A tryptophan set in a β-strand, accompanied by a tyrosine and several aliphatic side chains, distinguished the site examined on the target, an (S)-ureidoglycine aminohydrolase cupin domain-containing protein from Actinomycetes. Loops bearing prolines and charged residues completed the surface. The binder was a 126-residue nanobody, numbered here sequentially and not by an antibody scheme. All structures and outcomes came from computation, and no affinity was measured.

Target sequence: MAPLIHLPASTVQGELTPAGQRPGADSGDPQLGTLPLDGGTDAQIGIWECRPGGWPVVDRPNTETCYIISGKATLIDDETGTAVEVSAGDFLVLPPGWSGRWDVTDTVRKAYAIF

Starting binder sequence: EVQLVESGGGLVQPGGSLRLSCAASGRTWQIFIMAWYRQAPGKGRELVAGINLVGDREYADSVKGRFTISRDNAKNTLYLQMNSLRPEDTAVYYCAAMRGLSPFLPDFRREAFDYWGQGTLVTVSS

Backbone model:
């Protein structure tokens, strides 16, 4: 049995571990920060931060949910051409097979779960 | 524990195609990064292609444009589509997987991989 995991707001909003440039970046210099959680769950869960920049996403292999804590980005859906602007308070689902791109304009911080 | 089993290797003529598969089983939800490596006779293992949990891909320069890596989340299976095969592609191809602390890390270095398959032989000759 695994205990619950609790991150107080000060931790969620605090400094994250630097994780280098976002792979596949084709604009800006999107530098990542991460705080992954490992509490025995079947999903990959954590806090993620990314400086302004852009990158494509090709054929996602899984589902990702994202709650946007702060910042601004545009997501572009390749199949439909739809551009979606996201900001603090927004919730996203990136389904399996999704292709598109992220364009971060203000450093984005998100809570994610990948399953 | 995670087990990786490759399949799809064989003998093919230059210019031909093959599709390799790697079935993962066990505690697969902890695997962030998967990759194909190859080892030609008398050489070390080299990265062919890698893919992380969110779909970012990396290819060796020698295979870029000819090989495509993909991953099926529902089947826990990694694929390598190899087109326009050349004699220098002859090697044992290995599937590798890594438990990462971050699904977003770009590091496909060989020493970071925790799990390896037993390999499948690809021979490209006339």
């Amino acid at each position: 049995m695994a205990p619950l995991i609790h991150l107080p707001a000060s931790t969620v909003q605090g400094e994250l571990t630097p994780a280098g440039q976002r792979p596949g970046a084709d604009s800006g210099d999107p530098q990542l920060g991460t705080l992954p959680l490992d509490g025995g769950t079947d999903a990959q869960i954590g806090i993620w931060e990314c400086r302004p920049g852009g990158w494509p996403v090709v054929d996602r292999p899984n589902t990702e949910t994202c709650y946007i804590i702060s910042g601004k980005a545009t997501l572009i859906d390749d199949e439909t051409g739809t551009a979606v602007e996201v900001s603090a308070g927004d919730f996203l689902v990136l389904p399996p097979g999704w292709s598109g791109r992220w364009d971060v304009t203000d450093t984005v911080r998100k809570a994610y779960a990948i399953f | 524990e995670v087990q990786l089993v490759e399949s799809g290797g064989g003998l093919v003529q230059p210019g031909g195609s093959l599709r390799l598969s790697c079935a993962a089983s066990g505690r697969t939800w902890q695997i962030f990064i998967m990759a194909w490596y190859r080892q030609a006779p008398g050489k070390g293992r080299e990265l062919v292609a890698g893919i992380n949990l969110v779909g970012d891909r990396e290819y060796a320069d020698s295979v870029k444009g000819r090989f495509t890596i993909s991953r099926d989340n529902a089947k826990n299976t990694l694929y390598l589509q190899m087109n326009s095969l050349r004699p220098e592609d002859t090697a044992v191809y290995y599937c590798a997987a890594m438990r990462g602390l971050s699904p977003f890390l770009p590091d496909f270095r060989r020493e970071a991989f925790d799990y390896w398959g037993q390999g499948t032989l690809v021979t490209v000759s006339s």

In the starting model, W29 and F32 of the binder's CDR1 met target D42 and Q44. In CDR2, L53 rested against target Q44 and I114, while D56 and R57 formed salt bridges with target R22 and D59, respectively. Framework residues R71 and N73 lay against target P61. CDR3 placed F104 against the target tryptophan, W48, and P106 against target P23.

The first variant carried G55->H in CDR2, where the glycine had grazed target V58 and P61. This binder was predicted to stick to the target less well than the starting design. No reliable pose was obtained, although a bulky ring may be hard to fit so near the target loop. Glycine was retained.

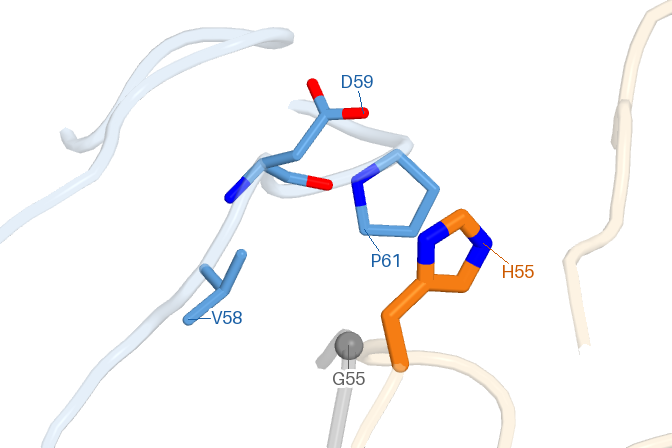
The G55->H change near target V58, D59 and P61, with the old side chain in gray, the new one in orange and target residues in blue. Here and below, any dashes link polar atoms that lie close in one sampled model; the discussion ignores those that don't recur across predictions.

D56->G/L105->I replaced an aspartate that paired with target R22 and touched P23, together with a CDR3 leucine that brushed target A19. For predicted binding, the pair was detrimental and was dropped. The variant could not be placed with confidence. Removal of the salt-bridging carboxylate was a plausible cause, but the two effects were not separated.

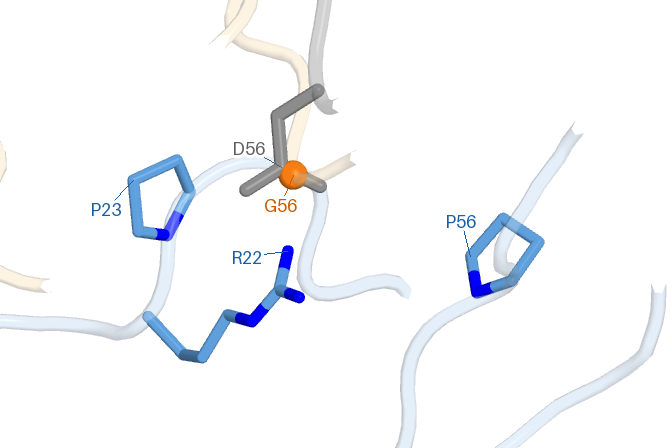
The D56->G change with target R22, P23 and P56.

In N52->R/P106->I, the original asparagine had only skimmed target P23 and P61, and the proline had rested on target P23. The modelled interaction was essentially unaffected. Without a dependable pose, contacts could not explain the result, and neither change was carried forward.

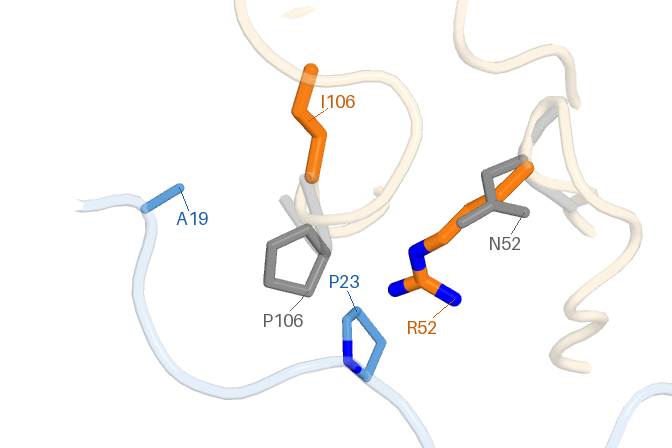
The N52->R and P106->I changes with target A19 and P23.

The binder was next changed by S102->K, at a CDR3 serine in marginal contact with target T34. What followed was a predicted impairment of binding. The lysine's placement was uncertain, so a poor fit for its long, charged side chain was only a possibility. The starting design remained the best so far.

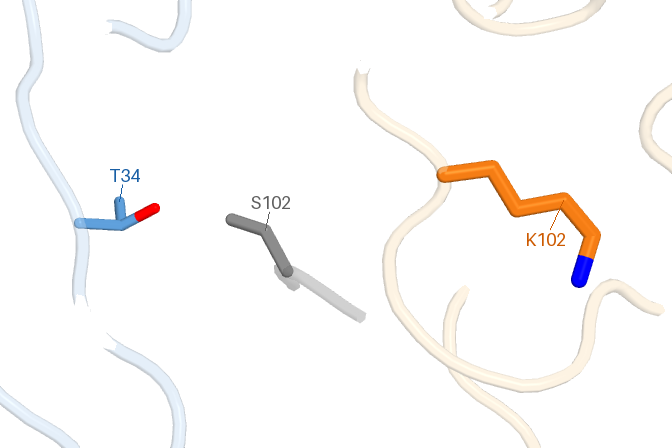
The S102->K change beside target T34, with the variant superimposed on the earlier design's pose.

L105->V shortened the CDR3 leucine that had made glancing contact with target A19. The resulting binder was predicted to hold the target far better than the starting design. Valine sat snugly against target A19, suggesting that a compact, β-branched side chain let the loop settle more closely. This variant became the best design so far.

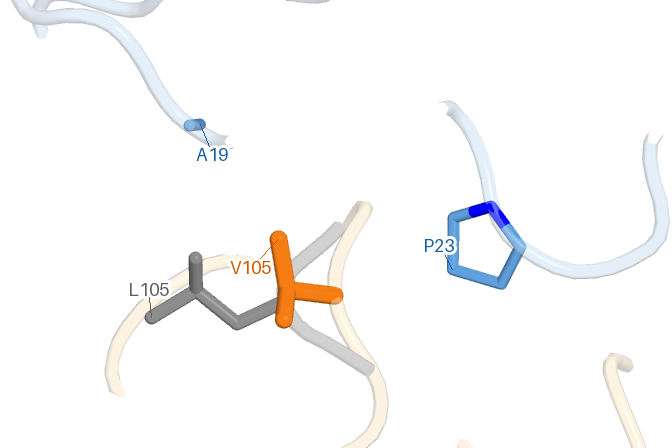
The L105->V change with target A19 and P23.

In that design, binder R99 donated hydrogen bonds to the backbone of target T41 and A43, and R99->K exchanged it for another cation. In terms of computed binding, the change was unfavorable. Lysine made no persistent target contact, which implied that the reach and geometry of the guanidinium group mattered beyond its charge. Arginine was kept.

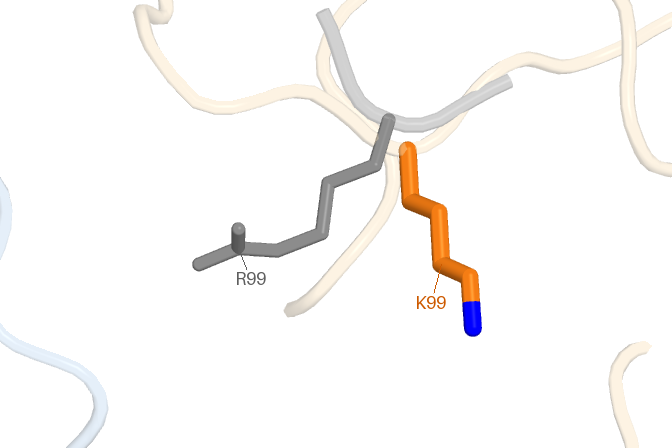
The R99->K change, with the old binder superimposed on the new pose and no target residue near enough to draw.

F32->I/F104->N replaced two phenylalanines. In the best design so far, the first had no lasting target contact, while the second lay against target W48, E64, K110 and Y112. The predicted interaction was about the same. I32 grazed target Q44, and N104 touched target L32 and hydrogen-bonded to W48. Binder W29, G100 and L101 gained contacts with target D42, Q44 and P36, respectively, while P106 left target P23. These gains may have offset the lost aromatic packing. The variant was not adopted.

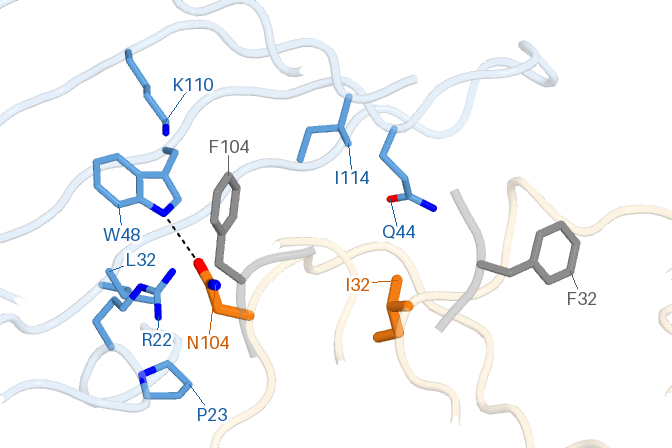
The F32->I and F104->N changes among target residues including L32, Q44, W48 and K110.

The same parent was changed by F32->I/P106->F, combining replacement of the disengaged CDR1 phenylalanine with that of the proline on target P23. A large enhancement of predicted binding followed. F106 lay against target P23, whereas I32 only brushed target Q44. Binder W29 gained contact with target D42, and N73 formed a backbone hydrogen bond with target P61 and touched N62. Aromatic rings stack favorably on proline, a plausible contribution, although neither change was tested alone. Both were carried forward.

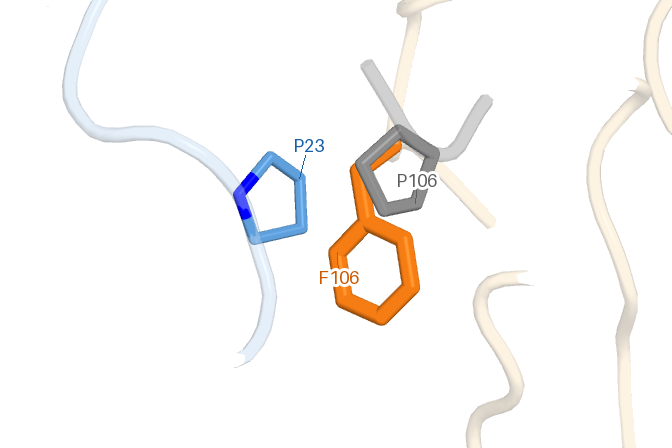
The P106->F change beside target P23.

G55->I returned to the CDR2 glycine, still in faint contact with target V58 and P61. The binder bearing it was expected to stick far less well than the best design so far, and it was set aside. No trustworthy pose emerged. Taken with the histidine result, this suggested that the position lacked room for a large side chain or needed glycine's backbone freedom.

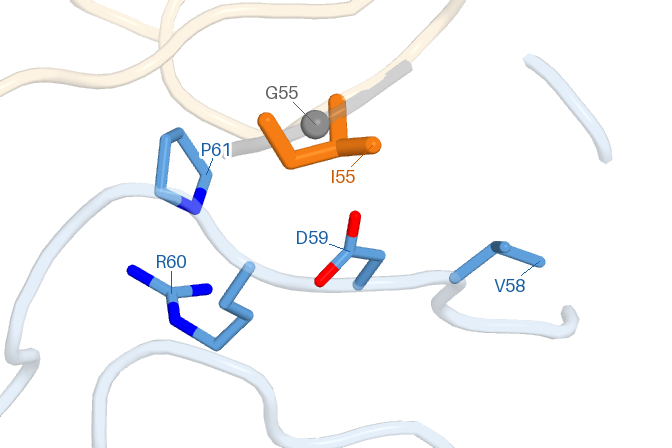
The G55->I change with target V58, D59, R60 and P61.

S102->Y/F106->I altered the serine, which now rested on target P36, and the phenylalanine on target P23. As far as modelled binding went, the combination was detrimental. Y102 contacted target A19 and T34 instead, and I106 still met target P23. Binder D56 lost its contact with that proline, and N73 lost its backbone hydrogen bond to target P61. Either added bulk at 102 or loss of the ring at 106 could have been responsible, and neither change was kept.

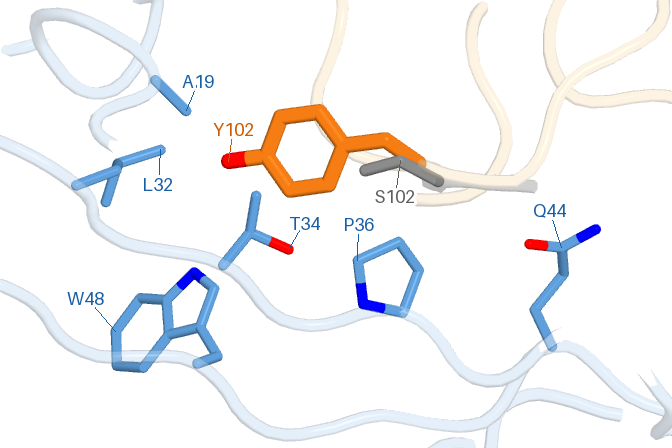
The S102->Y change among target residues including A19, T34 and P36.

W29->F reduced a CDR1 tryptophan that lay against target T41 and D42, hydrogen-bonded to the T41 backbone, and bonded through its own backbone to target Q44. The computed interaction was little altered. Phenylalanine preserved the D42 and Q44 contacts, although those with T41 disappeared, as did the bond between binder N73 and target P61. The indole therefore seemed dispensable, but the best design so far stayed as it was.

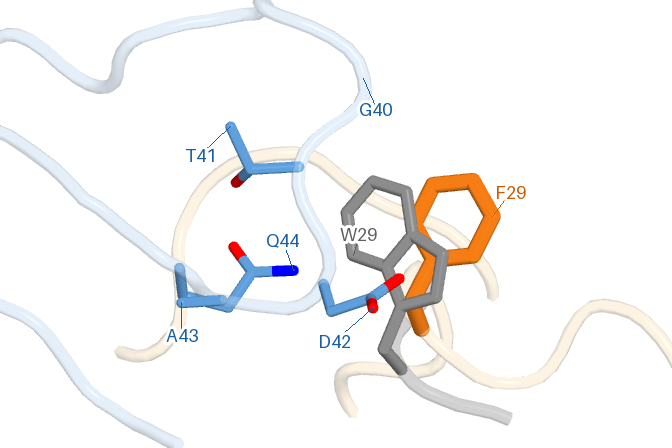
The W29->F change with target residues G40 through Q44.

The change D56->E added a methylene to the acid that paired with target R22 and touched P23. The predicted consequence was weaker binding. Glutamate kept the salt bridge and lay against both target residues, so the contacts did not account for the decline. A greater cost of ordering the longer side chain was one possibility. Aspartate was retained.

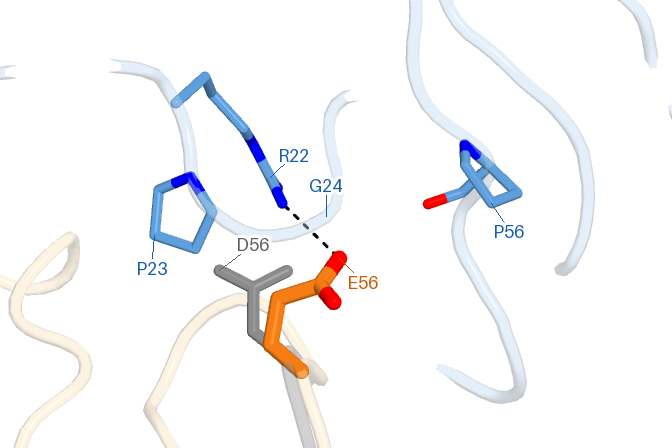
The D56->E change with target R22, P23, G24 and P56.

F106->E put an acid in place of the ring resting on target P23. This binder was predicted to attach far more weakly than the best design so far and was discarded. Glutamate still reached target P23, but binder D56 no longer did, and N73 lost its backbone bond to target P61. A flexible, charged side chain was probably a poor cover for the nonpolar proline ring.

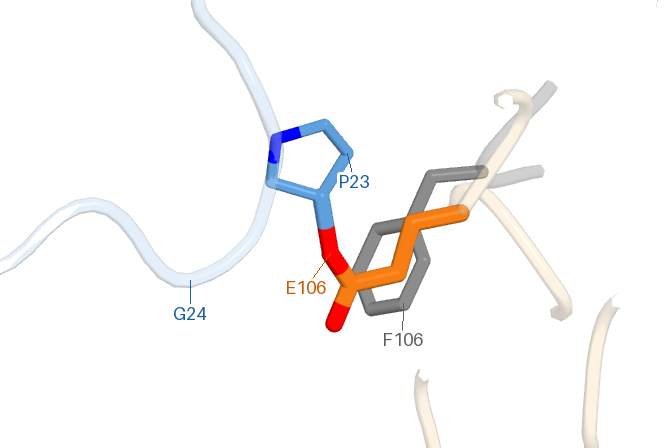
The F106->E change with target P23 and G24.

G100->S/F104->I changed a CDR3 glycine that skimmed target Q44 and the phenylalanine seated on target W48 and Y112. For expected binding, the pair was strongly detrimental. S100 remained marginal to target Q44, while I104 met target L32 and T34 in place of the aromatic residues. Binder I32 and L53 gained packing, but D56 and N73 lost contacts. Isoleucine can neither stack on a tryptophan nor hydrogen-bond through its side chain, though the serine might also have constrained the loop. Both changes were dropped.

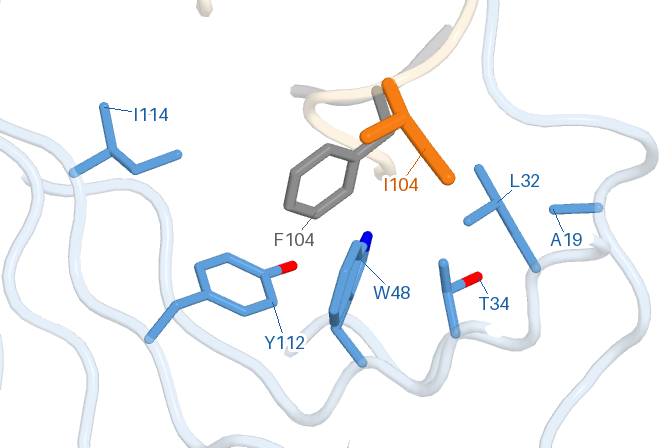
The F104->I change among target residues including L32, T34, W48 and Y112.

S102->N/P103->M replaced the serine on target P36 and the adjacent proline, which nestled against target Q44, Y112 and I114. The modelled interaction suffered greatly. N102 merely grazed target A19, and M103 kept target Y112 and I114 but not Q44. Binder L53 and F104 gained contacts, while D56 left target P23. A small residue followed by a rigid proline may have shaped this turn, and the original pair was kept.

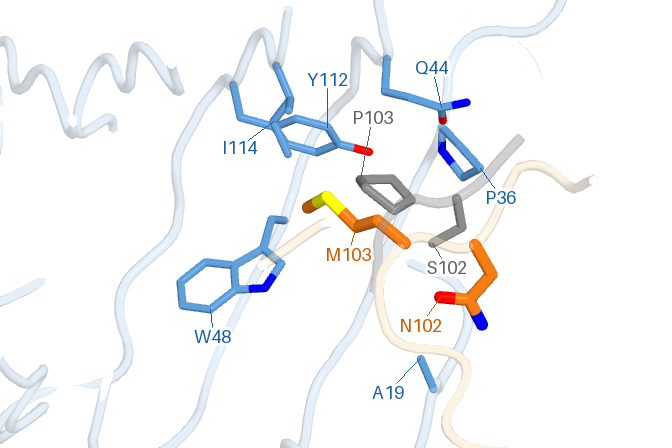
The S102->N and P103->M changes among target residues including A19, P36, Q44, Y112 and I114.

The binder was also changed by W29->H/F104->N, at the tryptophan contacting target T41, D42 and Q44 and the phenylalanine on target W48 and Y112. What followed was a predicted enhancement of binding, and both changes were adopted. H29 maintained the contact with target D42 and the backbone bond to Q44, while N104 again touched target L32 and hydrogen-bonded to W48. Binder L53 gained target I114, P103 lost target Q44 and I114, and D56 lost target P23. Histidine may suit the acidic loop, and an amide can partner the indole NH, but neither change could be credited alone.

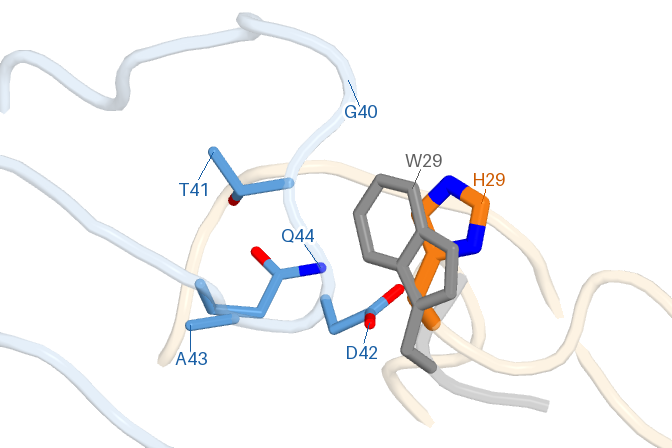
The W29->H change with target residues G40 through Q44.

The best design overall thus carried W29->H/F32->I/F104->N/L105->V/P106->F. Its interface was modelled with confidence, and its predicted binding was far better than that of the start.

Final binder sequence: EVQLVESGGGLVQPGGSLRLSCAASGRTHQIIIMAWYRQAPGKGRELVAGINLVGDREYADSVKGRFTISRDNAKNTLYLQMNSLRPEDTAVYYCAAMRGLSPNVFDFRREAFDYWGQGTLVTVSS

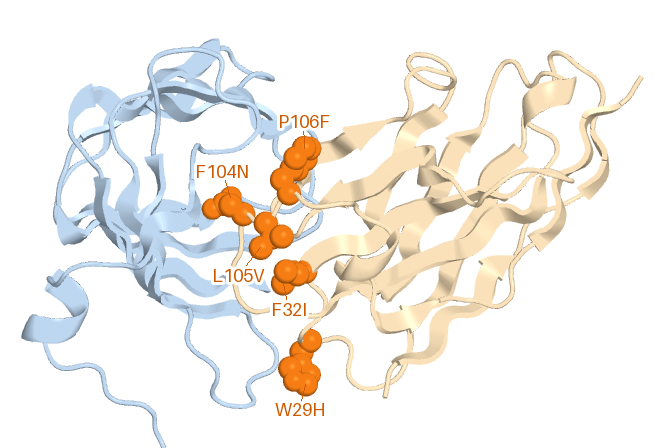
The final complex, with the target in pale blue, the binder in pale orange and side chains that differ from the start as orange spheres.

Taken together, the predictions favored a CDR3 with a compact valine at 105, near target A19, and an aromatic ring at 106 on target P23. At binder position 104 they accepted side chains that engaged target W48, either phenylalanine by packing or asparagine by hydrogen bonding. Position 29 accommodated each ring tested against target D42, with histidine ranking best in combination with N104. In CDR2, the favored design paired a short acid at 56 with target R22 and kept glycine at 55. Binder L53, R57, R71, N73 and L101 also carried the modelled interface but were never varied.

The predictions disfavored bulky residues at binder position 55, glutamate at 56 or 106, and lysine at 99 or 102. They also argued for keeping G100, P103 and a small residue at 102, and against isoleucine at 104, although that evidence came mostly from paired changes.